A leucine on a loop of GrdX, a protein from Fretibacterium, marks the site studied here. Its hydrophobic side chain has an arginine for a neighbor, and nearby lies a helix bearing both nonpolar and acidic residues. The binder is a helical miniprotein of 93 residues.

Target sequence, possibly a single domain of GrdX: MKNNTVLVSNNEELCQRVREGRFVKGSSLDVLLSVRNSVHLGSHLLTHPLCGNLRPYQQPFRSVLIREFPGELVDLDSLSMIENAVAVYKSCEGRLLFPEDLETHRRADYAFIDGELMRESLERYGLLSASAVLVPAPLHSLSKGGDSQ

Starting binder sequence: MSDAVREFLRLARESVRNPEERERTLDRMEDLVERYYEETGGRDVERLVQLYKAYAVMSIFEFDPDIPEEDAESLFEHAAELFGVDDEEALRR

Co-folded model of the target and the binder:
């Protein structure tokens, strides 16, 4: 299947559950820098890189959909948007949340939320398989807790 | 309807009606969502997802300066729909 649409994200579980996930280890800024590199190689942004529009220091995950066009001209609209997003995140660099620094249950909650925020875009651009469970709801968020271990 | 949702929608309506205070009301909506997470300890993540989605809708004001005022009303209605139409009507009064 030739599908040039890719999810770029530091949400590892989300990347594993979509058709084309590219995992970036690190902060949300690391994701945006990776997306910027792709835009310079001809990729187009399919979602706004500040999608969800959450303050950089309030969510550890950032997910961006791109369409890759190897060898094509740089898309100036994509370049403008990604440079702005990088500037926003660099202004907060000392306050960024890193997924590996969060408690496990807190990280799982934010991973689930990130997946649910991306669901509509993933469906629109064909990365969501039929009936896909993106990131499962964490067990402690369900009314039935205490059965782990 | 929870107190968090009622307060969120009050702030969202004020954000539409009072552009001069919009940055402040958006900040308060974001703070409310984080406070809801802290108060529930993540045990009501479906409501939290609703709140984050509603905030994402309202926050478009900050990054799309070309949105017309009539579209501001539509953003509020969309955000409110995530919680239920009848509650939106009650809050409007």
């Amino acid at each position: 299947m030739k599908n040039n649409t890719v999810l770029v994200s530091n949400n590892e579980e989300l990347c594993q559950r979509v058709r084309e996930g590219r995992f970036v280890k690190g902060s949300s800024l690391d994701v945006l820098l990776s997306v910027r590199n792709s835009v310079h190689l001809g990729s187009h942004l399919l979602t706004h890189p500040l999608c969800g529009n959450l303050r950089p220091y309030q969510q550890p995950f950032r997910s961006v959909l791109i369409r890759e066009f190897p060898g094509e001209l740089v898309d100036l609209d994509s370049l403008s948007m990604i440079e702005n997003a990088v500037a926003v995140y660099k202004s907060c660099e000392g306050r960024l949340l890193f997924p590996e620094d969060l408690e496990t249950h807190r990280r799982a909650d934010y991973a689930f939320i990130d997946g649910e925020l991306m669901r509509e875009s993933l469906e629109r651009y064909g990365l969501l398989s039929a009936s896909a469970v993106l990131v499962p709801a964490p067990l402690h968020s369900l009314s039935k807790g205490g059965d782990s271990q | 309807m929870s107190d968090a949702v009622r307060e969120f929608l009050r702030l969202a309506r004020e954000s539409v009606r009072n552009p001069e205070e919009r940055e402040r009301t958006l900040d308060r909506m974001e703070d409310l969502v984080e406070r809801y997470y802290e108060e529930t300890g993540g045990r009501d993540v479906e409501r939290l997802v609703q709140l984050y989605k509603a905030y994402a809708v309202m926050s478009i004001f900050e990054f799309d300066p070309d949105i017309p005022e009539e579209d501001a009303e539509s953003l509020f209605e969309h955000a409110a729909e995530l919680f239920g139409v009848d509650d939106e009507e009650a809050l409007r009064r």

All structures and binding outcomes here are computed predictions, not measurements.

The binder's second helix lies along the target's Arg55, Gln58, Arg106, Asp109 and Tyr110. Its third helix covers the target's Phe112, Ile113, Glu116 and Leu117, then follows the loop carrying Leu50 and the leucine just described, Leu54. Each candidate is compared with the parent, the best design so far. Substituted residues always belong to the binder, and the residues they touch belong to the target.

The first candidate has histidine in place of Val49 and threonine in place of both Ser59 and Ile60, all in the third helix. Val49 rests against Phe112, Ile113 and Glu116, Ser59 grazes Gly52 and Asn53, and Ile60 has no lasting contact. The calculation strongly disfavors this combination and finds no reliable binding arrangement. A larger, polar ring may fit poorly in valine's largely hydrophobic niche, although the threonines could also contribute.

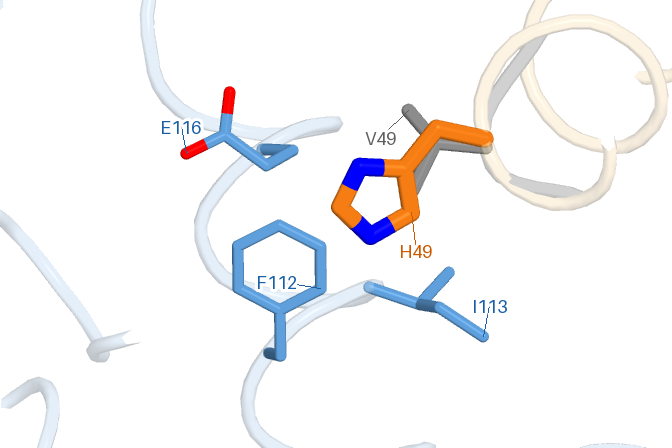
Histidine in place of Val49, overlaid on the parent's pose by Phe112, Ile113 and Glu116, with the old side chain gray, the new one orange and target residues blue. Here and below, any dashes link polar atoms that lie close in one sampled model; a bond that most other predictions lack is treated as absent in the text.

Phenylalanine in place of Tyr52 removes the hydroxyl from a third-helix ring that lies against Leu54, Tyr110 and Ile113. This is predicted to weaken binding. The ring exchanges Tyr110 for Gln58 and Leu117. Binder Glu30 loses its hydrogen bond to the backbone of Arg55, while binder Glu23 gains one, along with a salt bridge. These mixed changes do not clearly explain the result.

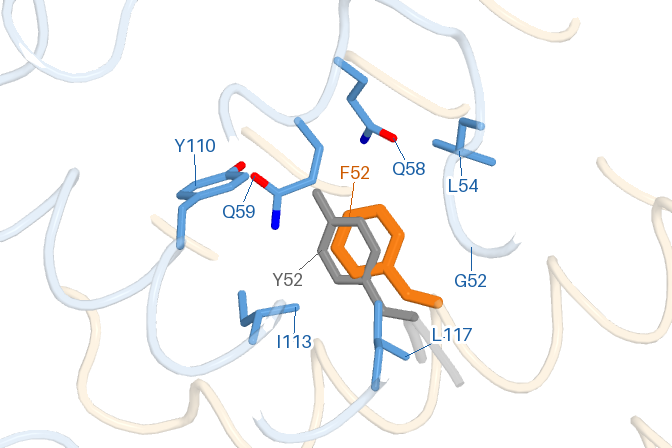
Phenylalanine in place of Tyr52, near Leu54, Tyr110, Ile113 and Leu117.

Next come leucine in place of Glu34, arginine in place of Gly42 and methionine in place of Val45. Glu34, in the second helix, touches Gln58 and hydrogen-bonds to Tyr110. Gly42, in the following loop, scarcely reaches the target, and Val45, in the third helix, meets Phe112, Ile113 and Ser141. The candidate comes out ahead in the prediction and becomes the parent. Leu34 gives up the hydrogen bond but adds Leu54, Arg42 leans on His105 and forms a salt bridge with Asp109, and Met45 spans Asp109, Phe112 and Ile113. Hydrophobic packing and charge pairing may both help, but their shares cannot be separated.

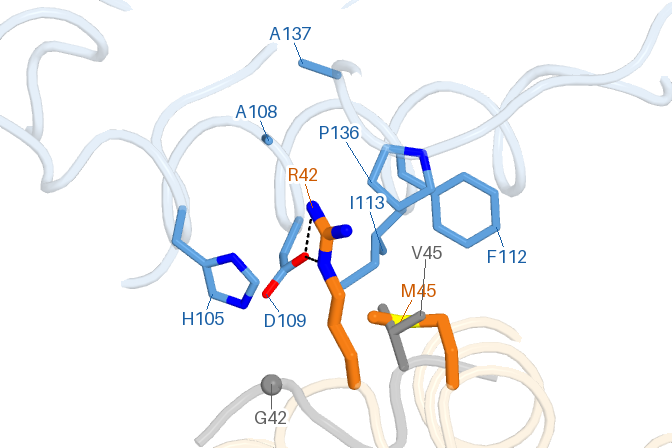
Arginine in place of Gly42 and methionine in place of Val45, near His105, Asp109, Phe112 and Ile113.

Along the third helix, a candidate puts arginine in place of Lys53, histidine in place of Tyr55 and methionine in place of Phe63. The old residues touch Leu117, Leu54 and Leu50, respectively. Predicted binding is essentially unchanged, and the parent stays. His55 keeps Leu54, and Met63 adds His48 and Cys51. Arg53 pairs with Glu116 but also approaches the like-charged Arg119, so gains and costs may cancel.

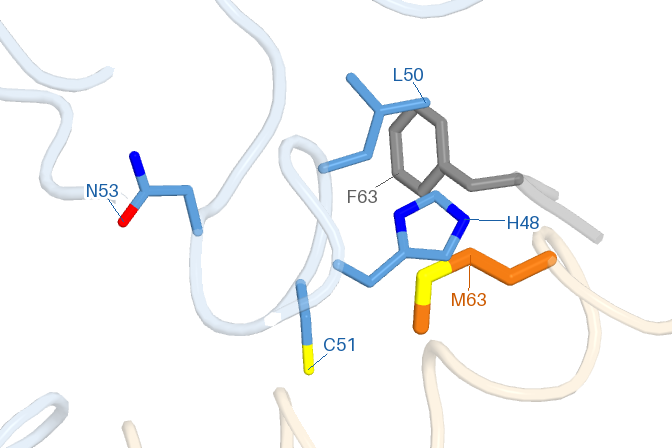
Methionine in place of Phe63, beside His48, Leu50 and Cys51.

Leucine in place of Phe63, on its own, changes the side chain resting on Leu50. The modelled interface improves, and this design becomes the parent. Leu63 retains Leu50 and also reaches His48. A branched aliphatic group probably fits this loop more closely than a flat ring does.

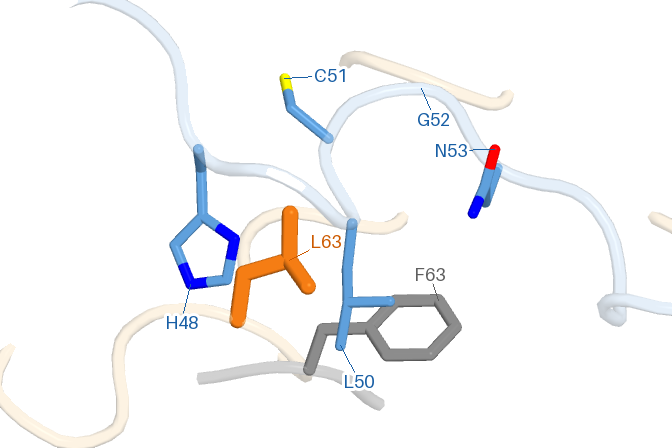
Leucine in place of Phe63, beside His48, Leu50 and Cys51.

Another candidate combines leucine in place of Glu30, glutamate in place of Arg42, arginine in place of Leu48 and isoleucine in place of Leu63. Glu30, in the second helix, touches Leu54 and bonds to both the side chain and backbone of Arg55. Arg42 pairs with Asp109, Leu48 in the third helix touches Ile113, and Leu63 meets His48 and Leu50. The candidate falls far behind in the prediction, with no dependable placement. Glu42 could repel Asp109, and Arg48 would bring charge to a hydrophobic contact, but neither effect is isolated.

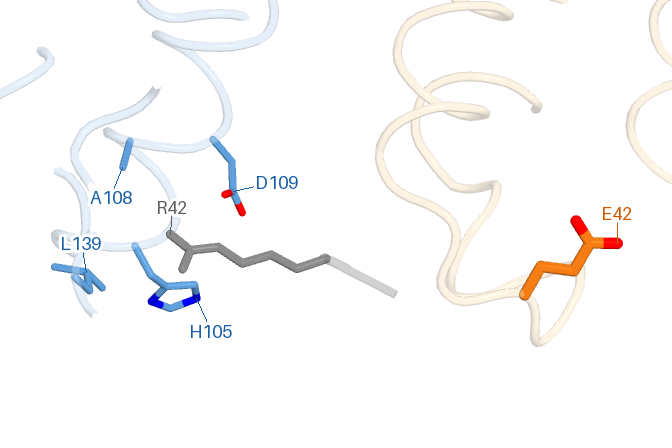
Glutamate in place of Arg42, overlaid on the parent's pose near His105 and Asp109.

Alanine in place of Arg43 shortens a loop residue that has no persistent contact with the target. The calculation shows no real preference, so the parent is kept. Alanine makes no steady contact either, which suggests that this side chain contributes little.

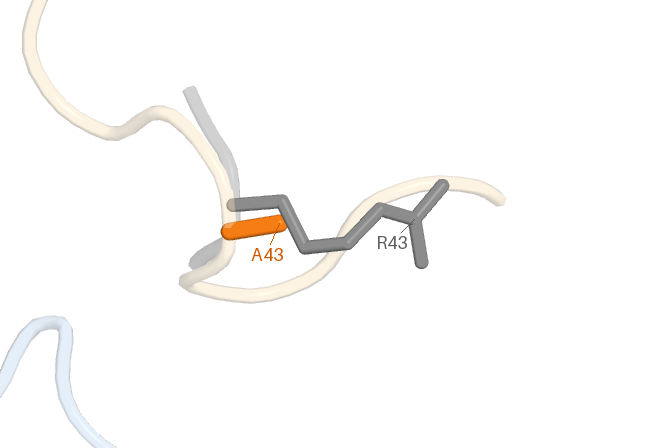
Alanine in place of Arg43, with no target residue close enough to draw.

Consider lysine in place of Glu30, glycine in place of Leu34, arginine in place of Tyr37 and leucine in place of Lys53. Glu30 pairs with Arg55, Leu34 covers Leu54 and Gln58, and Lys53 touches Leu117. Tyr37, in the second helix, lies against Asp109 and Tyr110 and hydrogen-bonds to the aspartate. The set is predicted to weaken binding greatly, and no credible complex emerges. Possible causes include repulsion between Lys30 and Arg55, a helix loosened by glycine, and loss of the aromatic ring.

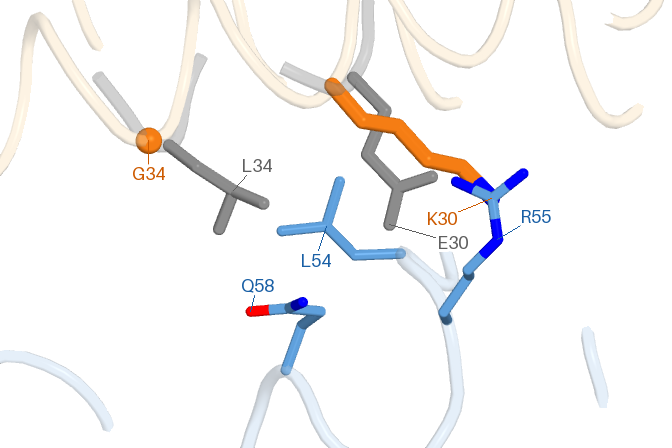
Lysine in place of Glu30 and glycine in place of Leu34, overlaid on the parent's pose near Leu54, Arg55 and Gln58.

Phenylalanine in place of Tyr52 returns in the current parent, where the tyrosine touches Leu54, Ile113 and Leu117. This time the prediction is about level, and tyrosine stays. Phe52 keeps Leu54 and Ile113 and trades Leu117 for Tyr110. The cost of removing the hydroxyl apparently depends on the surrounding design, though neither test shows a benefit.

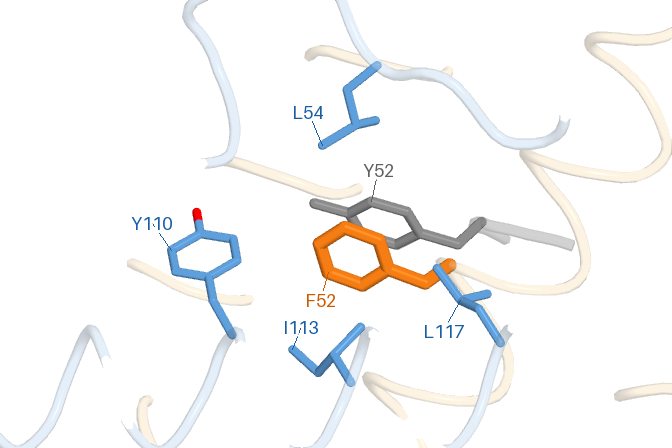
Phenylalanine in place of Tyr52, among Leu54, Tyr110, Ile113 and Leu117.

Tryptophan in place of Glu30 puts a bulky ring where the acid touches Leu54 and bonds to Arg55. The modelled interface neither improves nor deteriorates appreciably, and the parent stands. Trp30 lies against Gln58, to which binder Tyr55 now hydrogen-bonds. Binder Leu34 and Tyr52 lose Leu54, while binder Ala56 gains it. The salt bridge from position 30 seems dispensable, at least when other contacts rearrange.

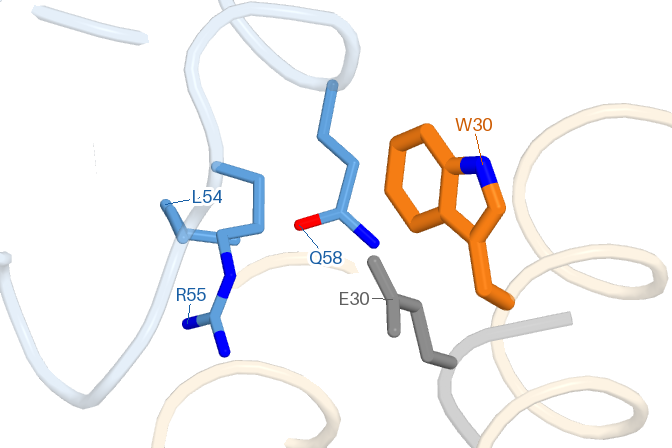
Tryptophan in place of Glu30, near Leu54, Arg55 and Gln58.

The next candidate carries glutamine in place of Leu34, isoleucine in place of Leu48, tyrosine in place of Lys53 and lysine in place of Leu63. Leu34 touches Leu54 and Gln58, Leu48 touches Ile113, Lys53 touches Leu117, and Leu63 touches His48 and Leu50. It is heavily disfavored by the calculation, which cannot place it with confidence. Polar groups at positions 34 and 63 may undermine hydrophobic packing in separate parts of the site, though the other substitutions could matter too.

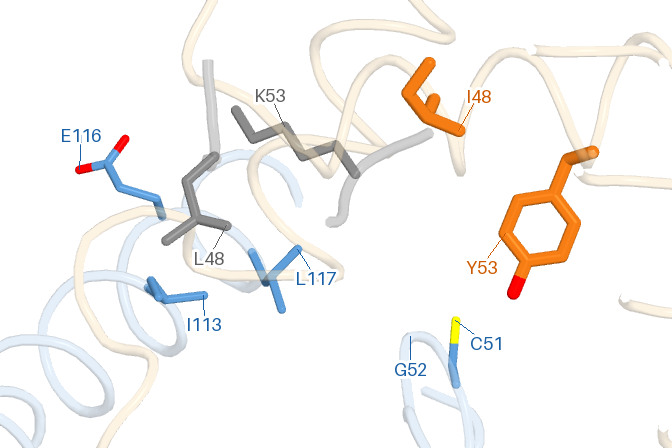
Tyrosine in place of Lys53 and isoleucine in place of Leu48, overlaid on the parent's pose near Ile113, Glu116 and Leu117.

Arginine in place of Tyr37 now accompanies glutamate in place of Leu48 and phenylalanine in place of Leu63. The old residues meet Asp109 and Tyr110, Ile113, and His48 and Leu50, respectively. Predicted binding drops sharply, and the binder's position becomes uncertain. Phenylalanine is compatible with a defined complex in earlier designs, so the lost tyrosine and the charge beside Ile113 are likelier causes.

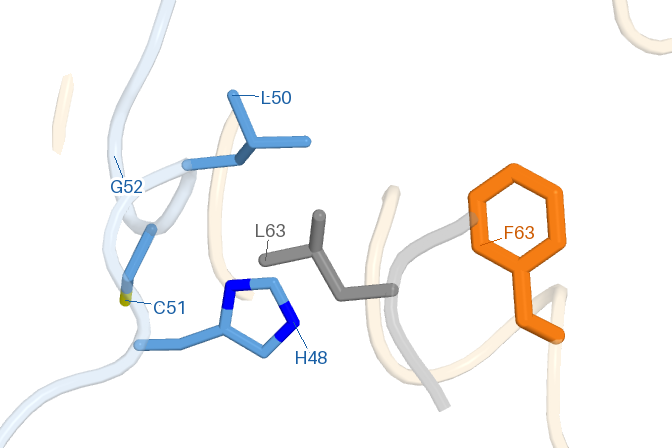
Phenylalanine in place of Leu63, overlaid on the parent's pose beside His48, Leu50 and Cys51.

A further candidate has proline in place of Glu30, glycine in place of Met45, arginine in place of Lys53 and valine in place of Tyr55. Glu30 bonds to Arg55, Met45 spans Asp109, Phe112 and Ile113, Lys53 touches Leu117, and Tyr55 touches Leu54. The modelled interface deteriorates markedly, and the binder shifts. Pro30 meets Gln58 and Arg53 keeps Leu117, but Gly45 and Val55 only brush the target. Binder Leu34 loses its packing and binder Tyr37 its hydrogen bond, despite new salt bridges to Arg95 and Arg106. Proline and glycine both tend to destabilize helices, which may compound the loss of large side chains.

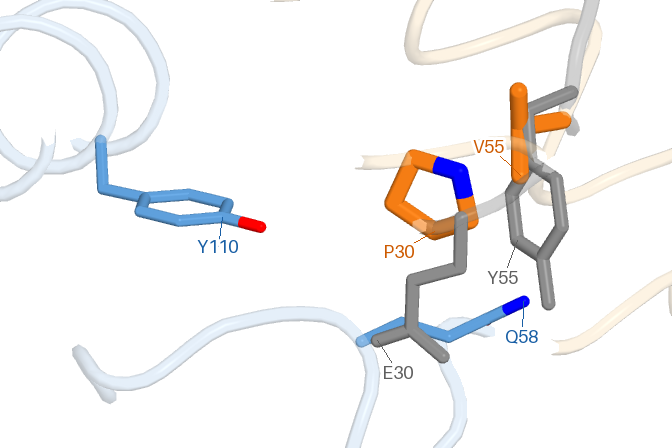
Proline in place of Glu30 and valine in place of Tyr55, near Gln58 and Tyr110, with the parent overlaid on the new pose.

Next are alanine in place of Glu38, lysine in place of Arg42, valine in place of Lys53 and isoleucine in place of Ala56. Glu38, in the second helix, pairs with Arg106, and Arg42 with Asp109. Lys53 touches Leu117, and Ala56, in the third helix, sits against Gly52. The candidate comes out far behind in the prediction, without a trustworthy docking arrangement. Alanine cannot form the salt bridge and isoleucine may crowd the target's loop, but the cause remains unresolved.

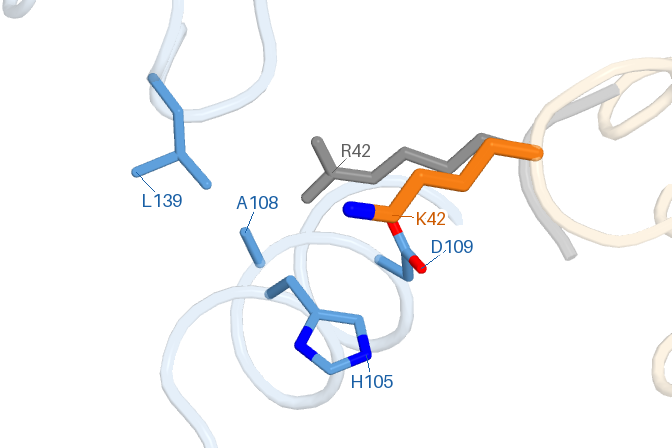
Lysine in place of Arg42, overlaid on the parent's pose near His105 and Asp109.

Glycine in place of Tyr37 removes the side chain that hydrogen-bonds to Asp109 and lies against Tyr110. This alone is predicted to weaken binding severely. Gly37 has no stable contact with the target. The tyrosine is probably an anchor, although glycine's flexibility in a helix may add to the penalty.

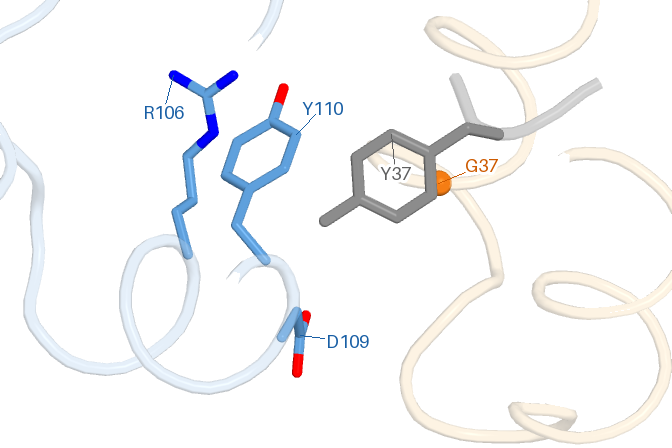
Glycine in place of Tyr37, opposite Arg106, Asp109 and Tyr110.

Another set has tyrosine in place of Glu38, asparagine in place of Ser59 and lysine in place of Leu63. Glu38 pairs with Arg106, Ser59 just reaches Gly52, and Leu63 meets His48 and Leu50. The calculation disfavors it. Tyr38 touches Arg106 without a salt bridge, and Lys63 keeps only Leu50. A new hydrogen bond from Asn59 to the backbone of Asn53 apparently fails to offset these losses.

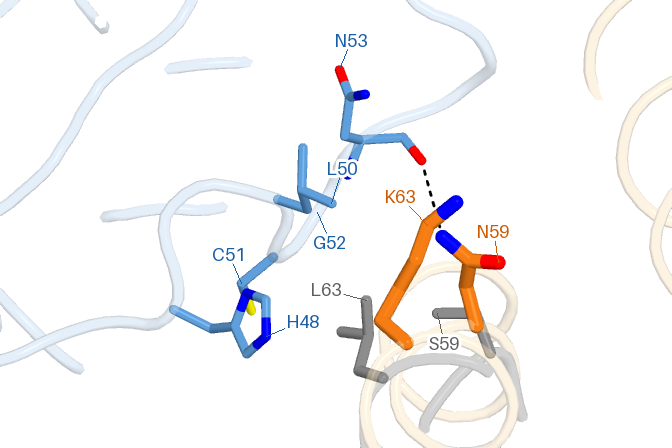
Lysine in place of Leu63 and asparagine in place of Ser59, along His48, Leu50, Gly52 and Asn53.

Tyrosine in place of Leu34 enlarges the side chain that covers Leu54 and Gln58. The modelled interface deteriorates. Tyr34 retains Gln58 but not Leu54, suggesting that the rigid ring cannot match leucine's fit against that hydrophobic residue.

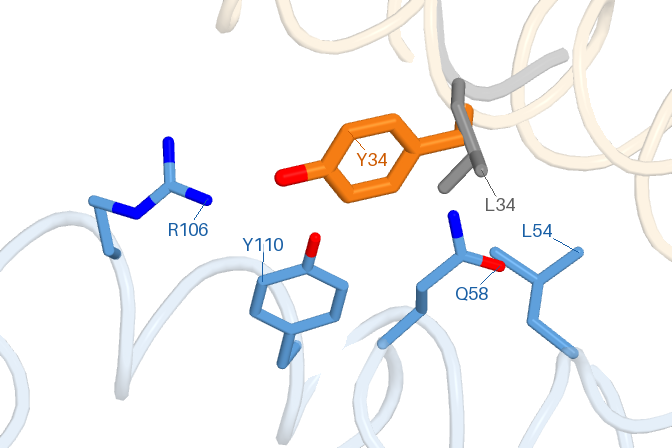
Tyrosine in place of Leu34, near Leu54, Gln58 and Tyr110.

The next candidate has aspartate in place of Glu38 and alanine in place of Glu30, Arg43 and Glu89. Glu38 pairs with Arg106, and Glu30 touches Leu54 and bonds to Arg55. Arg43 and Glu89, the latter in the fifth helix, make no sustained target contact. The combination is predicted to strengthen binding and becomes the parent. Asp38 preserves the salt bridge, while Ala30 lets go of Arg55 but stays on Leu54. Binder Val33 gains Leu54, binder Asp31 hydrogen-bonds to Gln58 and binder Tyr37 regains contact with Arg106, although binder Ala56 leaves Gly52. Shorter side chains may let the second helix settle closer, but no single substitution can be credited.

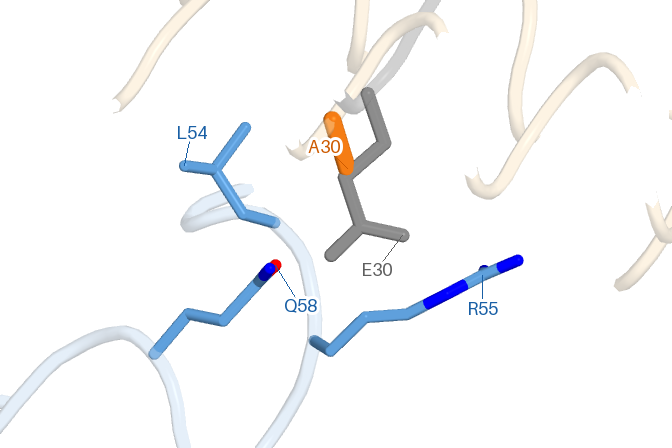
Alanine in place of Glu30, beside Leu54, Arg55 and Gln58.

This design is the best of the series. It is far ahead of the starting binder in the prediction, and its interface is modelled with confidence. It carries forward Ala30, Leu34, Asp38, Arg42, Ala43, Met45, Leu63 and Ala89.

Final binder sequence: MSDAVREFLRLARESVRNPEERERTLDRMADLVLRYYDETGRADMERLVQLYKAYAVMSIFELDPDIPEEDAESLFEHAAELFGVDDEAALRR

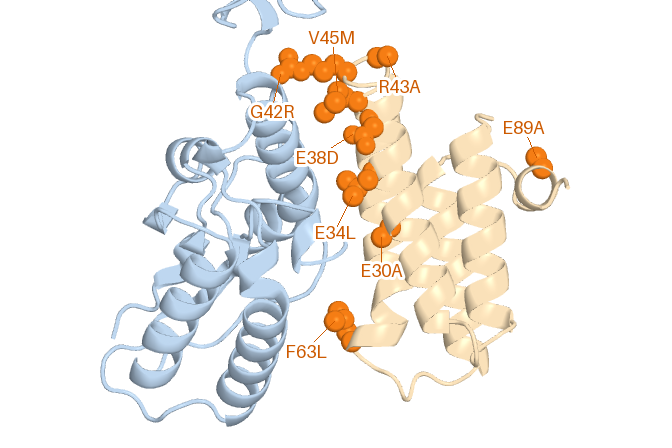
The final complex, with the target pale blue, the binder pale orange and side chains that differ from the start as orange spheres.

Against GrdX, the predictions favor hydrophobic packing bordered by complementary charges. The target's Leu54 is enclosed by binder Ala30, Val33, Leu34, Tyr52 and Tyr55, and its Phe112 and Ile113 are covered by nonpolar side chains at binder positions 45 and 48. Single substitutions give the clearest guidance: tyrosine at binder position 37 to engage Asp109 and Tyr110, leucine over tyrosine at 34, and leucine over phenylalanine at 63 against His48 and Leu50. Tyrosine is also the safer ring at 52.

Around this core, the best model places binder Arg42 against the target's Asp109, binder Asp38 against Arg106, and binder Asp27 and Glu62 against Arg55. Position 30 needs no acid. The predictions argue against stripping the side chain from position 37 and, less firmly because these substitutions come in groups, against glycine or proline elsewhere in the contact helices, an acid at 42, charges at 48 or 63, and larger side chains at 49 or 56.